# Substitutions in an antibody Fv directed at glycine cleavage system H protein

Target, the H protein from unclassified Nitrosomonadales: MRTINELKFSQDHVWLAHIDSNKYHLGITDFAQDLLGDIVFVDIKLNVAIPPNSPLGIIESVKTASDIVSPANIKVIGLNPLIEKSPETINDKPYETWICEITLDSDVEIDNLLNYEHYLDLIKE

Starting Fv, VH and VL: VH: EVQLQQSGAELVRPGALVKLSCKASGFTITIRAIHWVKQRPEQGLEWIGWINLRYGKTIYDPRFRGKASITADTSSNTAYLQLSSLTSEDAAVYYCATGPGKRAFLIDYWGQGTTLTVSA VL: DIQMTQSPSSLFASLGGKVTITCKASQDISRFLAWFQHKPGKGPRLLIHYASTLQPGIPSRFSGSGSGRDYSFSISNLEPEDIATYYCLQYHILSTFGGGTKLEIK

Predicted starting complex, target first:
């Protein structure tokens, strides 16, 4: 089980967890799932390069359709099969339920992401 | 393949209650959301709300709370729109609609519509 | 809730011409906007979703664009079967239709 202090966070409420080499798991924060409500659908762009601040996919709840915004230059290389069958698991366990596996082009972009304490300061405002 | 067959035209008195039906075929209503939309000739289209049986949720536009009630019967694969305390402003064509496959909010298929007339 | 202002409410155009219809949202809707064609006696027909994505089977003479709060829909090379009322629909938070645009062709 990873700790929340090992995660990096974006201003668009996306978290990254390092797996190995240049591979990361990507998910959305507890704050984001709470704002969205009960999640019913996720669709992710697979095997294409995605620049920072561009949509990597769509997440839909019972009341909202939203983009999942890329925090960096990434490529999505795999989807979590749990999301196709049980997307509501994101609501229950947002920091355990990764949405996709990605690769980063450069580790420099990780240095600009927030740790958990700074992310908490962000969502207070 | 996908079909939404709506009940026939209704003529009702002011103050009455009416229940409109929308029978789905080609999919089960436990998987796709069913939307309801009101159309008056001079007012255009108004989204009423939807029912999503997978999660047991029913959501309404605030303008239709207290006026509309959306329900469904899984055994008959049929969704319903109930309208209460009818007035002349409720006279309209009512559509049910659904989206493709897994999409919750993308509406791409509509029923034929049900005309509701409220006698003065 | 999100309000949609659609312009114009009606318009006239010539066969083979081009028309443009706009929708403005009361807040950012992040391109979660669809365009529908509605003819009397039938249910509406989805033309475009996610602001610019054409539905399968819809001719490329239909197009959409926009972001944030401001969206446009265009029909080029107008044909007689394009006589209809056109609606935008935001689906970012719940769903809200624009007021509609009645297109007549002469």
């Amino acid at each position: 089980m990873r700790t929340i202090n090992e995660l990096k966070f974006s201003q668009d409420h996306v978290w990254l967890a390092h797996i190995d080499s240049n591979k990361y798991h990507l998910g959305i924060t507890d704050f984001a799932q709470d704002l969205l409500g009960d999640i019913v659908f996720v669709d992710i762009k697979l095997n294409v390069a995605i620049p920072p601040n561009s949509p990597l996919g769509i997440i839909e709840s019972v009341k909202t359709a939203s983009d999942i915004v890329s925090p960096a230059n990434i490529k999505v290389i795999g989807l979590n099969p749990l999301i196709e069958k049980s997307p509501e698991t994101i609501n229950d366990k947002p920091y355990e339920t990764w949405i996709c596996e990605i690769t980063l082009d450069s580790d420099v972009e990780i240095d600009n992401l927030l740790n958990y304490e700074h992310y908490l300061d962000l969502i207070k405002e | 393949e996908v079909q939404l067959q709506q009940s026939g035209a209704e003529l009702v008195r002011p103050g009455a209650l009416v229940k409109l039906s929308c029978k789905a075929s080609g999919f089960t209503i436990t998987i796709r959301a069913i939307h309801w939309v009101k159309q008056r000739p001079e007012q255009g289209l108004e989204w009423i709300g939807w029912i999503n049986l997978r999660y047991g949720k029913t959501i309404y536009d605030p303008r239709f709370r207290g006026k509309a009630s959306i329900t469904a019967d899984t055994s008959s694969n049929t969704a319903y729109l109930q309208l209460s305390s009818l007035t002349s402003e409720d006279a309209a064509v009512y559509y049910c609609a659904t989206g493709p496959g897994k999409r919750a909010f993308l509406i791409d298929y509509w029923g034929q519509g049900t005309t509701l007339t409220v006698s003065a | 809730d999100i309000q949609m202002t659609q312009s114009p409410s009606s318009l006239f155009a010539s066969l083979g011409g081009k028309v443009t219809i706009t929708c403005k949202a009361s807040q950012d809707i992040s391109r979660f906007l669809a365009w529908f064609q509605h003819k009397p006696g039938k249910g509406p027909r989805l033309l475009i979703h996610y602001a610019s994505t054409l539905q399968p089977g819809i001719p490329s003479r239909f197009s959409g664009s926009g972001s944030g709060r401001d969206y446009s829909f265009s029909i080029s090379n107008l044909e007689p079967e394009d006589i209809a009322t056109y609606y935008c629909l935001q689906y970012h938070i719940l769903s809200t239709f624009g007021g509609g645009t009645k297109l007549e062709i002469k």

The site centered on a strand-loop-strand segment of the target, Ile58 to Asp67, together with Asp38 to Phe41 and the helical Glu88. A structure prediction model supplied every structure and binding outcome here; none was measured in an assay.

Binder residues are marked VH or VL, and unmarked residues belong to the target. Numbering runs sequentially along each chain. Each design was made from, and compared with, the parent sequence, meaning the best design up to that point.

## CDR contacts across the site

Design 1 combined VL Tyr50Asn in CDR-L2 with VL Leu94Val in CDR-L3, and was predicted to be severely damaging. The tyrosine had hydrogen-bonded to Asp67, while the leucine had rested against Lys63 and paired with its backbone. Both replacements were shorter and may have fallen short of these partners, but the complex could not be modelled reliably and their effects were not separated.

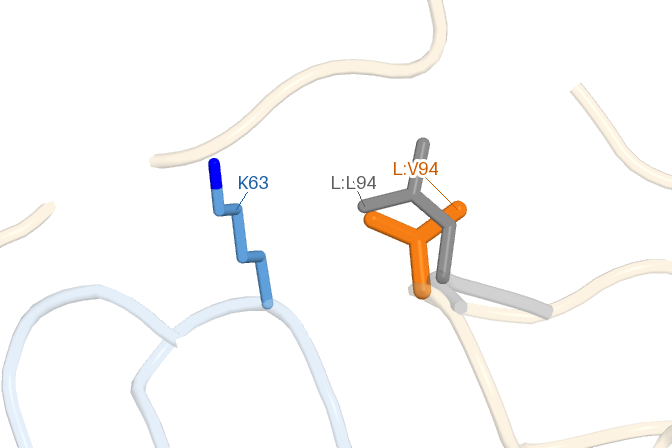
VL Leu94Val beside Lys63, with the old side chain in gray, the new one in orange and the target in blue. Dashes in these pictures mark polar contacts in a single prediction; the discussion ignores those that don't recur across predictions.

Design 2 carried VH Tyr55Phe in CDR-H2 with VH Arg103Glu and VH Phe105Ser in CDR-H3, and computed binding went down sharply. The tyrosine had contacted Val40 and hydrogen-bonded to Glu88 and the Ile39 backbone. The arginine had formed a salt bridge with Glu60, and the phenylalanine had covered Val62 and Lys63. No dependable arrangement emerged. Charge repulsion at Glu60 was one plausible cause among several.

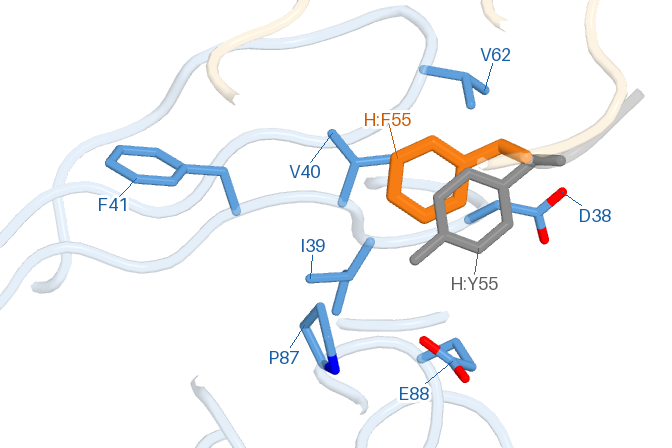
VH Tyr55Phe overlaid on the parent pose, near Ile39, Val40 and Glu88.

Design 3, VH Ile59Leu in CDR-H2, was predicted to be tolerated, with essentially unchanged binding. Isoleucine had only grazed Val62, whereas leucine lay against Lys63. This exchange of similar hydrophobic side chains brought no evident benefit and was not carried forward.

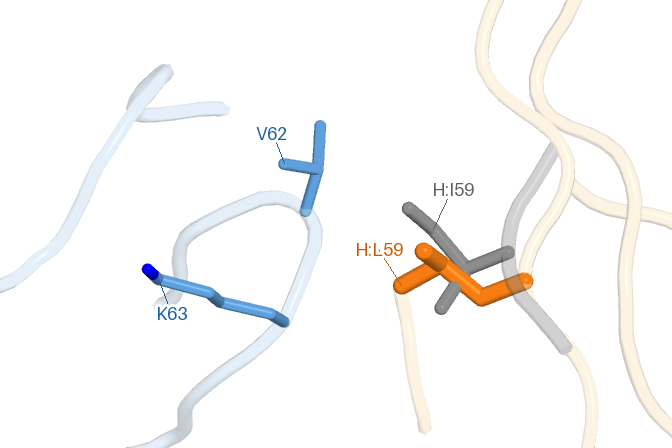
VH Ile59Leu next to Val62 and Lys63.

With VL Phe32Ala in CDR-L1, design 4, computed binding went down steeply. The ring had lain across Ile58, Ala65, Ser66 and Asp67. A methyl group could cover little of that strand surface, which may explain why the Fv no longer had a well-defined placement.

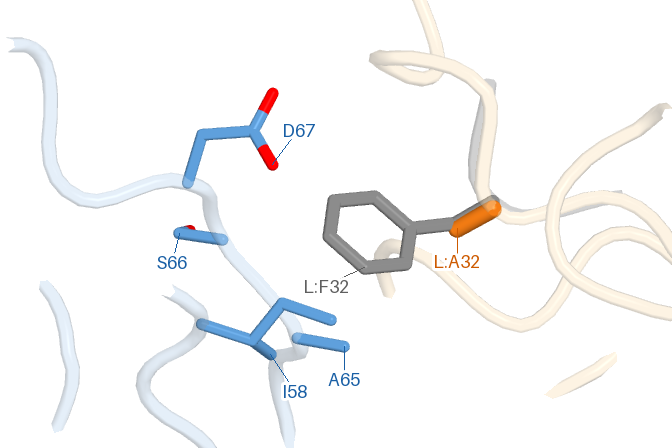
VL Phe32Ala overlaid on the parent pose, facing Ile58, Ala65, Ser66 and Asp67.

The CDR-H3 pair VH Arg103Tyr and VH Ala104Lys, design 5, was predicted to be highly damaging. The arginine had leaned on Phe41 and paired with Glu60, which also accepted a hydrogen bond from the alanine backbone. The new contacts were uncertain, but tyrosine could not preserve the salt bridge, and the long lysine may have crowded the loop.

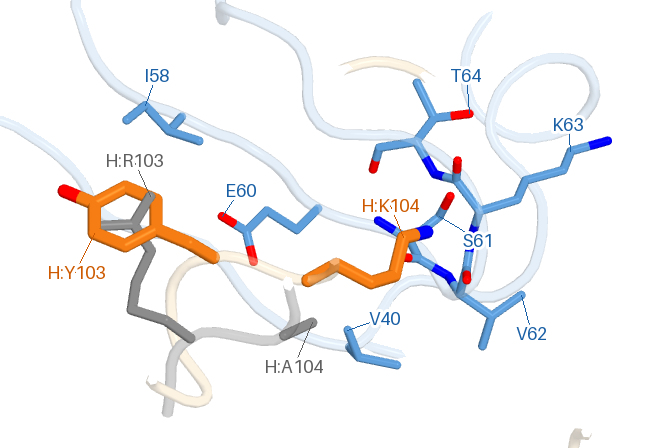
VH Arg103Tyr and VH Ala104Lys overlaid on the parent pose, near Val40, Ile58 and Glu60.

## The VL face and neighboring VH loops

Design 6 introduced VL Phe32Leu, and computed binding went down markedly. No reliable model showed whether leucine reached the surface around Ile58 and Ala65. Together with the alanine result, this suggested that hydrophobicity alone was insufficient and that the broad, flat ring mattered.

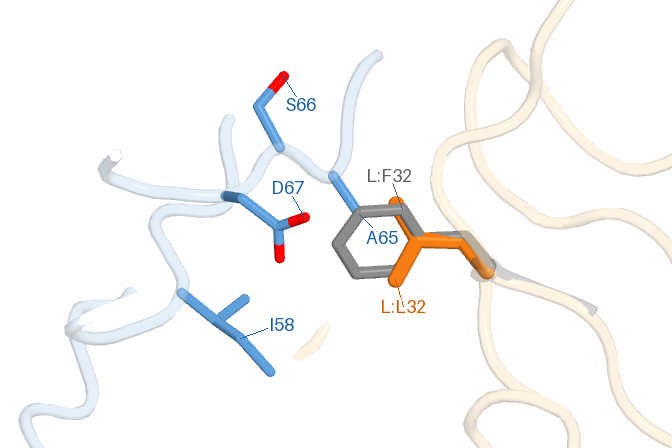
VL Phe32Leu overlaid on the parent pose, beside Ile58 and Ala65 to Asp67.

VL Tyr50His, design 7, was predicted to be strongly damaging and left the binding geometry unresolved. Histidine is aromatic and can donate a hydrogen bond, but it is shorter than tyrosine and may not have reached Asp67.

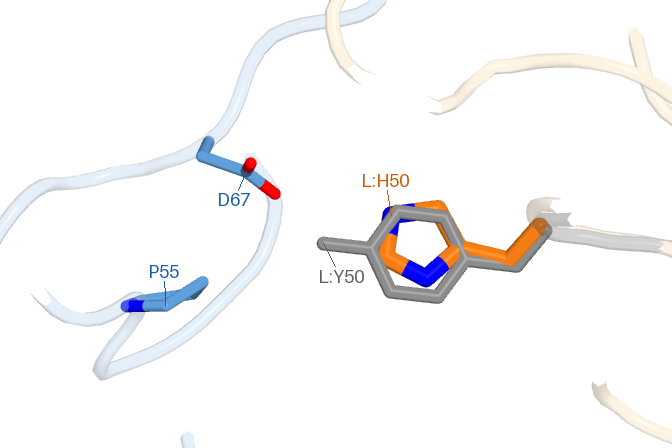
VL Tyr50His near Pro55 and Asp67.

Design 8 joined VH Arg54Tyr in CDR-H2 with VH Ala104Gly and VL Phe32Tyr, and computed binding went far down. The arginine had formed a salt bridge with Glu88 and a hydrogen bond to the Lys85 backbone. Its charge was removed, glycine may have loosened the backbone facing Glu60, and the VL ring near Ile58 gained a hydroxyl. The complex was poorly defined, and no single substitution could be blamed.

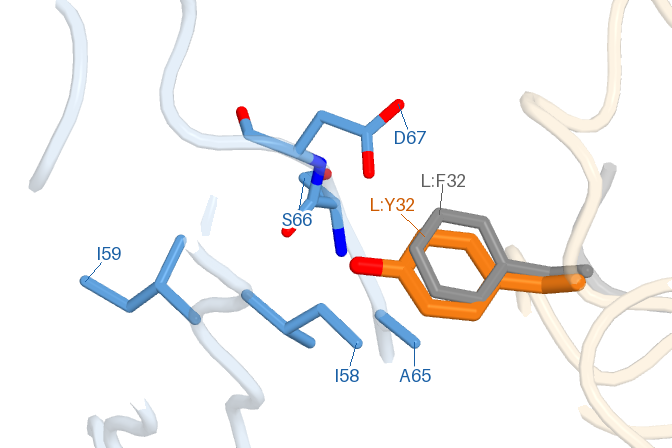
VL Phe32Tyr overlaid on the parent pose, with Ile58, Ile59 and Ala65 to Asp67.

In design 9, VH Tyr55Asn alone was predicted to be severely damaging. The ring had lain against Val40 and Glu88, with hydrogen bonds to Glu88 and the Ile39 backbone. The small, polar asparagine probably offered Val40 too little hydrophobic surface, although its position could not be established.

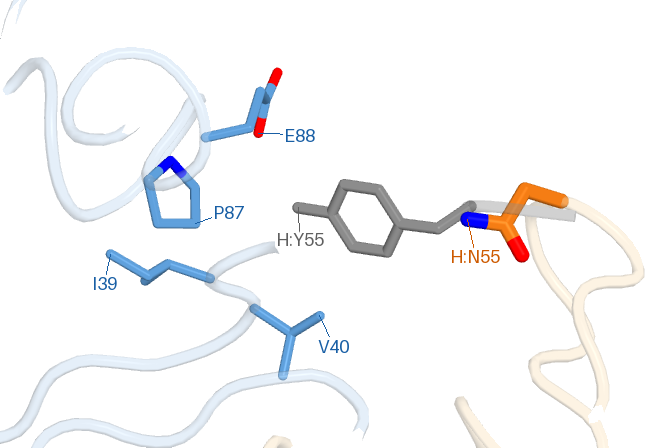
VH Tyr55Asn overlaid on the parent pose, among Ile39, Val40, Pro87 and Glu88.

Design 10 made the CDR-L3 substitution VL Tyr91Val, and computed binding went down greatly, with no credible placement of the Fv. The tyrosine had made only marginal contact with Ala65, so its target contacts did not explain the loss. It may have supported the surrounding loops.

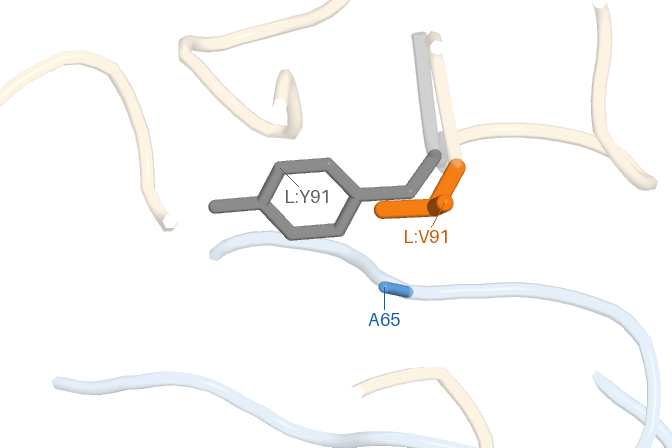
VL Tyr91Val next to Ala65.

VL Tyr50Phe, design 11, was predicted to be very damaging and gave no trustworthy complex. Phenylalanine kept the ring and lacked only the hydroxyl that had bonded to Asp67. Read alongside the histidine result, this pointed to a need for a hydrogen-bond donor held at the full reach of tyrosine.

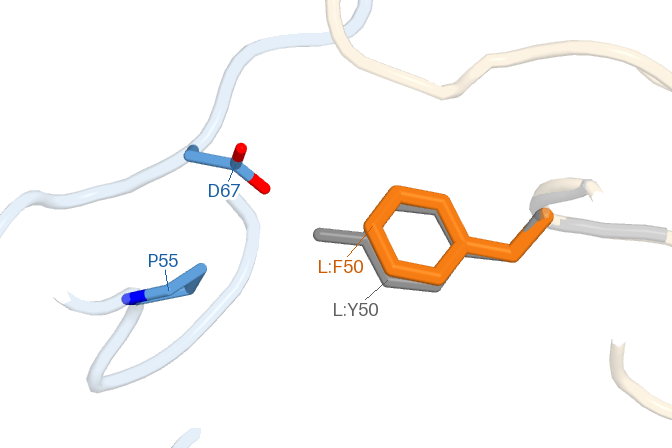
VL Tyr50Phe overlaid on the parent pose, near Pro55 and Asp67.

## CDR-H2 at Val40 and CDR-L3 at Ala65

In design 12, VH Tyr55Met was predicted to be advantageous. Methionine gave up the hydrogen bonds to Ile39 and Glu88 and settled against Val40 and Val62, while VH Arg54 gained a hydrogen bond to the Val40 backbone. The contrast with asparagine suggested that nonpolar contact mattered more here than polar bonding, with a flexible side chain suiting the valines. This design became the parent sequence.

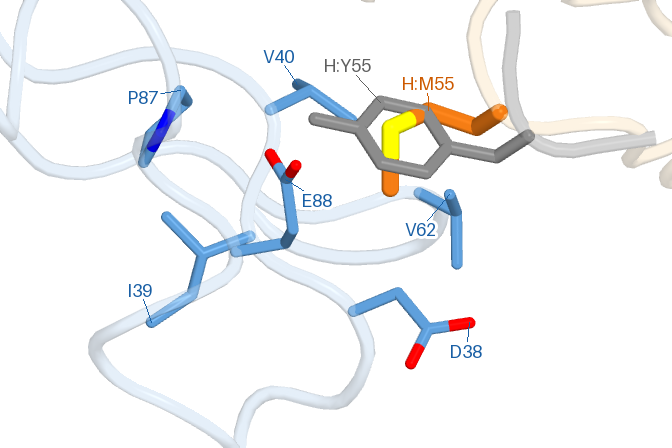
VH Tyr55Met among Ile39, Val40, Val62 and Glu88.

Design 13 added VH Asn52Leu and VL His92Lys, and computed binding went up. Leucine made hydrophobic contact with Val40, which asparagine had merely brushed, and lysine preserved the hydrogen bonds to the Ala65 backbone. Elsewhere, VH Trp50 lost its hydrogen bond to the Val62 backbone, and VH Arg103 lost packing against Glu60 but kept the salt bridge. Better burial of Val40 was a plausible explanation, though neither substitution was tested alone. Both entered the parent sequence.

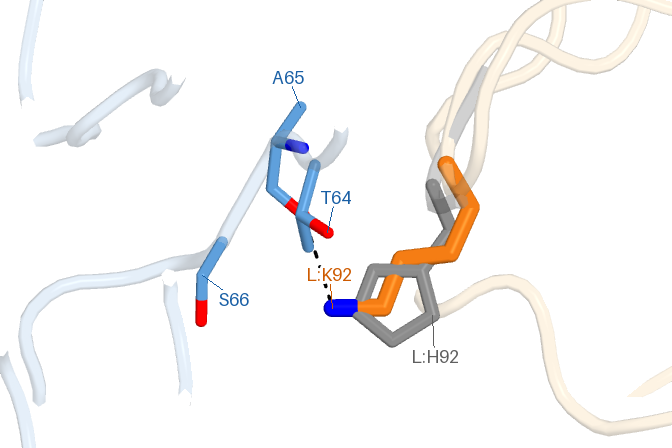
VL His92Lys alongside Thr64, Ala65 and Ser66.

## CDR-H3, CDR-H2 and CDR-L1 along the target strands

VH Arg103Lys with VH Phe105Tyr, design 14, was predicted to be strongly damaging. In the parent sequence, the arginine engaged Phe41 and Glu60, and the phenylalanine now lay against Lys63 and Thr64. Although both substitutions were conservative, the Fv could not be placed with confidence. Lysine may have been a poor substitute for the flat guanidinium group, or the added hydroxyl may not have fitted.

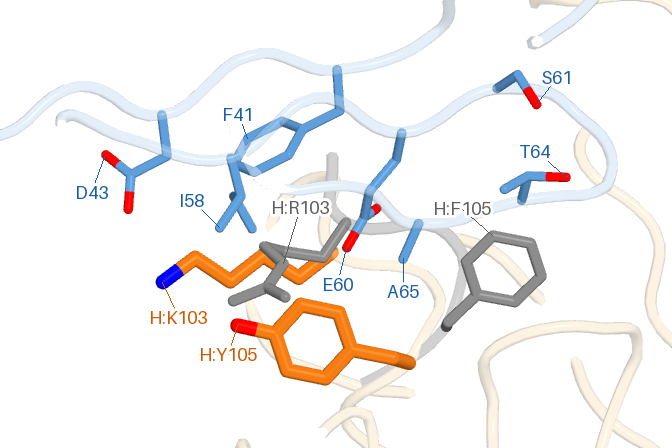
VH Phe105Tyr and VH Arg103Lys overlaid on the parent pose, near Phe41, Glu60 and Thr64.

Design 15 combined VH Leu52Gln, VH Arg54Gln and VL Phe32Trp, and computed binding went down sharply. The leucine had covered Val40, while the arginine by now only skimmed Val40 and Glu88. A polar amide beside Val40, or an oversized ring against Ile58 and Ala65 to Asp67, could have been responsible, but the uncertain structure left the cause open.

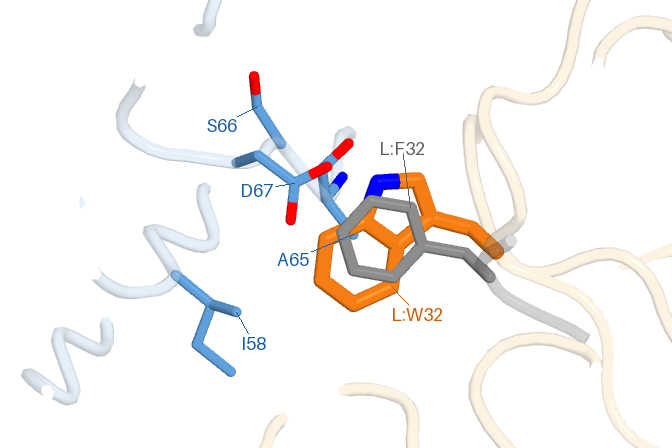
VL Phe32Trp facing Ile58, Ala65, Ser66 and Asp67.

Design 16 brought together VH Trp50Tyr in CDR-H2 with VH Ala104Pro and VH Phe105Leu, and was predicted to be advantageous. Where tryptophan had simply rested on Val62, tyrosine hydrogen-bonded to its backbone. Proline, which has no amide hydrogen, exchanged the backbone bond to Glu60 for contact with Val40 and may have stiffened CDR-H3. Leucine kept the contacts with Lys63 and Thr64 and also reached Glu60 and Ala65. The substitutions were carried forward together, their separate contributions unknown.

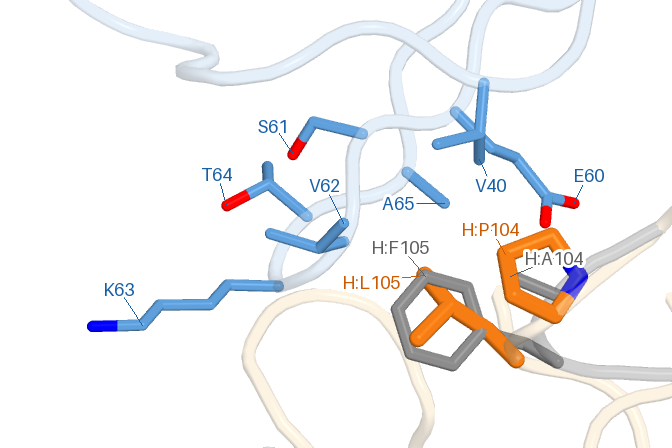
VH Phe105Leu and VH Ala104Pro with Val40 and Glu60 to Ala65.

VL Arg31Tyr in CDR-L1, design 17, was predicted to be tolerated, leaving computed binding about level. The arginine had had no consistent target contact. Tyrosine lightly touched Pro55 and Asp67, and VL Ser30 gained a hydrogen bond to Asp67. These peripheral contacts apparently added little, and the parent sequence was retained.

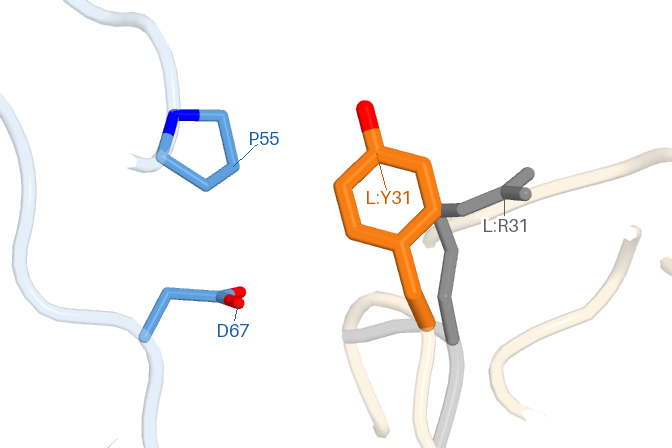
VL Arg31Tyr near Pro55 and Asp67.

## The complete interface

The best sequence overall was design 16: VH: EVQLQQSGAELVRPGALVKLSCKASGFTITIRAIHWVKQRPEQGLEWIGYILLRMGKTIYDPRFRGKASITADTSSNTAYLQLSSLTSEDAAVYYCATGPGKRPLLIDYWGQGTTLTVSA VL: DIQMTQSPSSLFASLGGKVTITCKASQDISRFLAWFQHKPGKGPRLLIHYASTLQPGIPSRFSGSGSGRDYSFSISNLEPEDIATYYCLQYKILSTFGGGTKLEIK

It carried VH Trp50Tyr, VH Asn52Leu, VH Tyr55Met, VH Ala104Pro, VH Phe105Leu and VL His92Lys. Its computed binding was far above that of the starting Fv, and its interface was modelled with confidence.

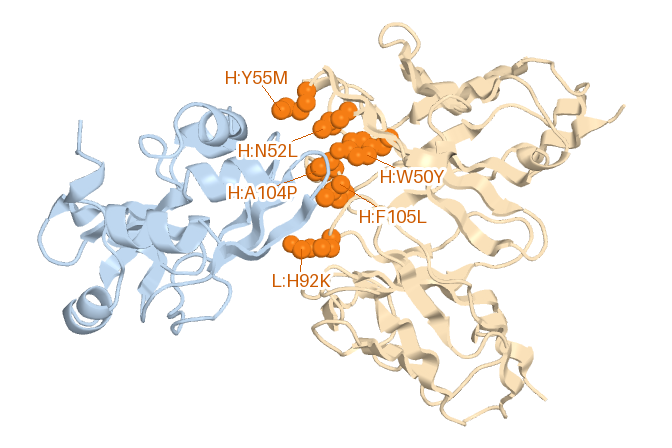
The final complex, with the target in pale blue, the binder in pale orange and side chains that differ from the start as orange spheres.

The predictions favored nonpolar side chains around Val40, supplied by VH Leu52, VH Met55 and VH Pro104, with VH Leu105 fitted against Glu60 and Lys63 to Ala65. They also favored positive charges opposite acidic residues, with VH Arg103 at Glu60 and VH Lys57 at Asp38, although the latter was never varied. Hydrogen bonds held the target backbone, from VH Tyr50 to Val62, VL Leu94 to Lys63 and VL Lys92 to Ala65. Several of these preferences rested only on combined substitutions.

Single substitutions gave the clearest guidance. In VL, predicted binding favored phenylalanine at 32 over the strand surface, tyrosine at 50 with its hydroxyl on Asp67, and tyrosine at 91 despite its scant target contact. The changes to avoid were shrinking these side chains, removing that hydroxyl, or placing a small polar residue at VH 55. Replacing VH Arg103 also appeared risky, since every combination that did so was predicted to be severely damaging.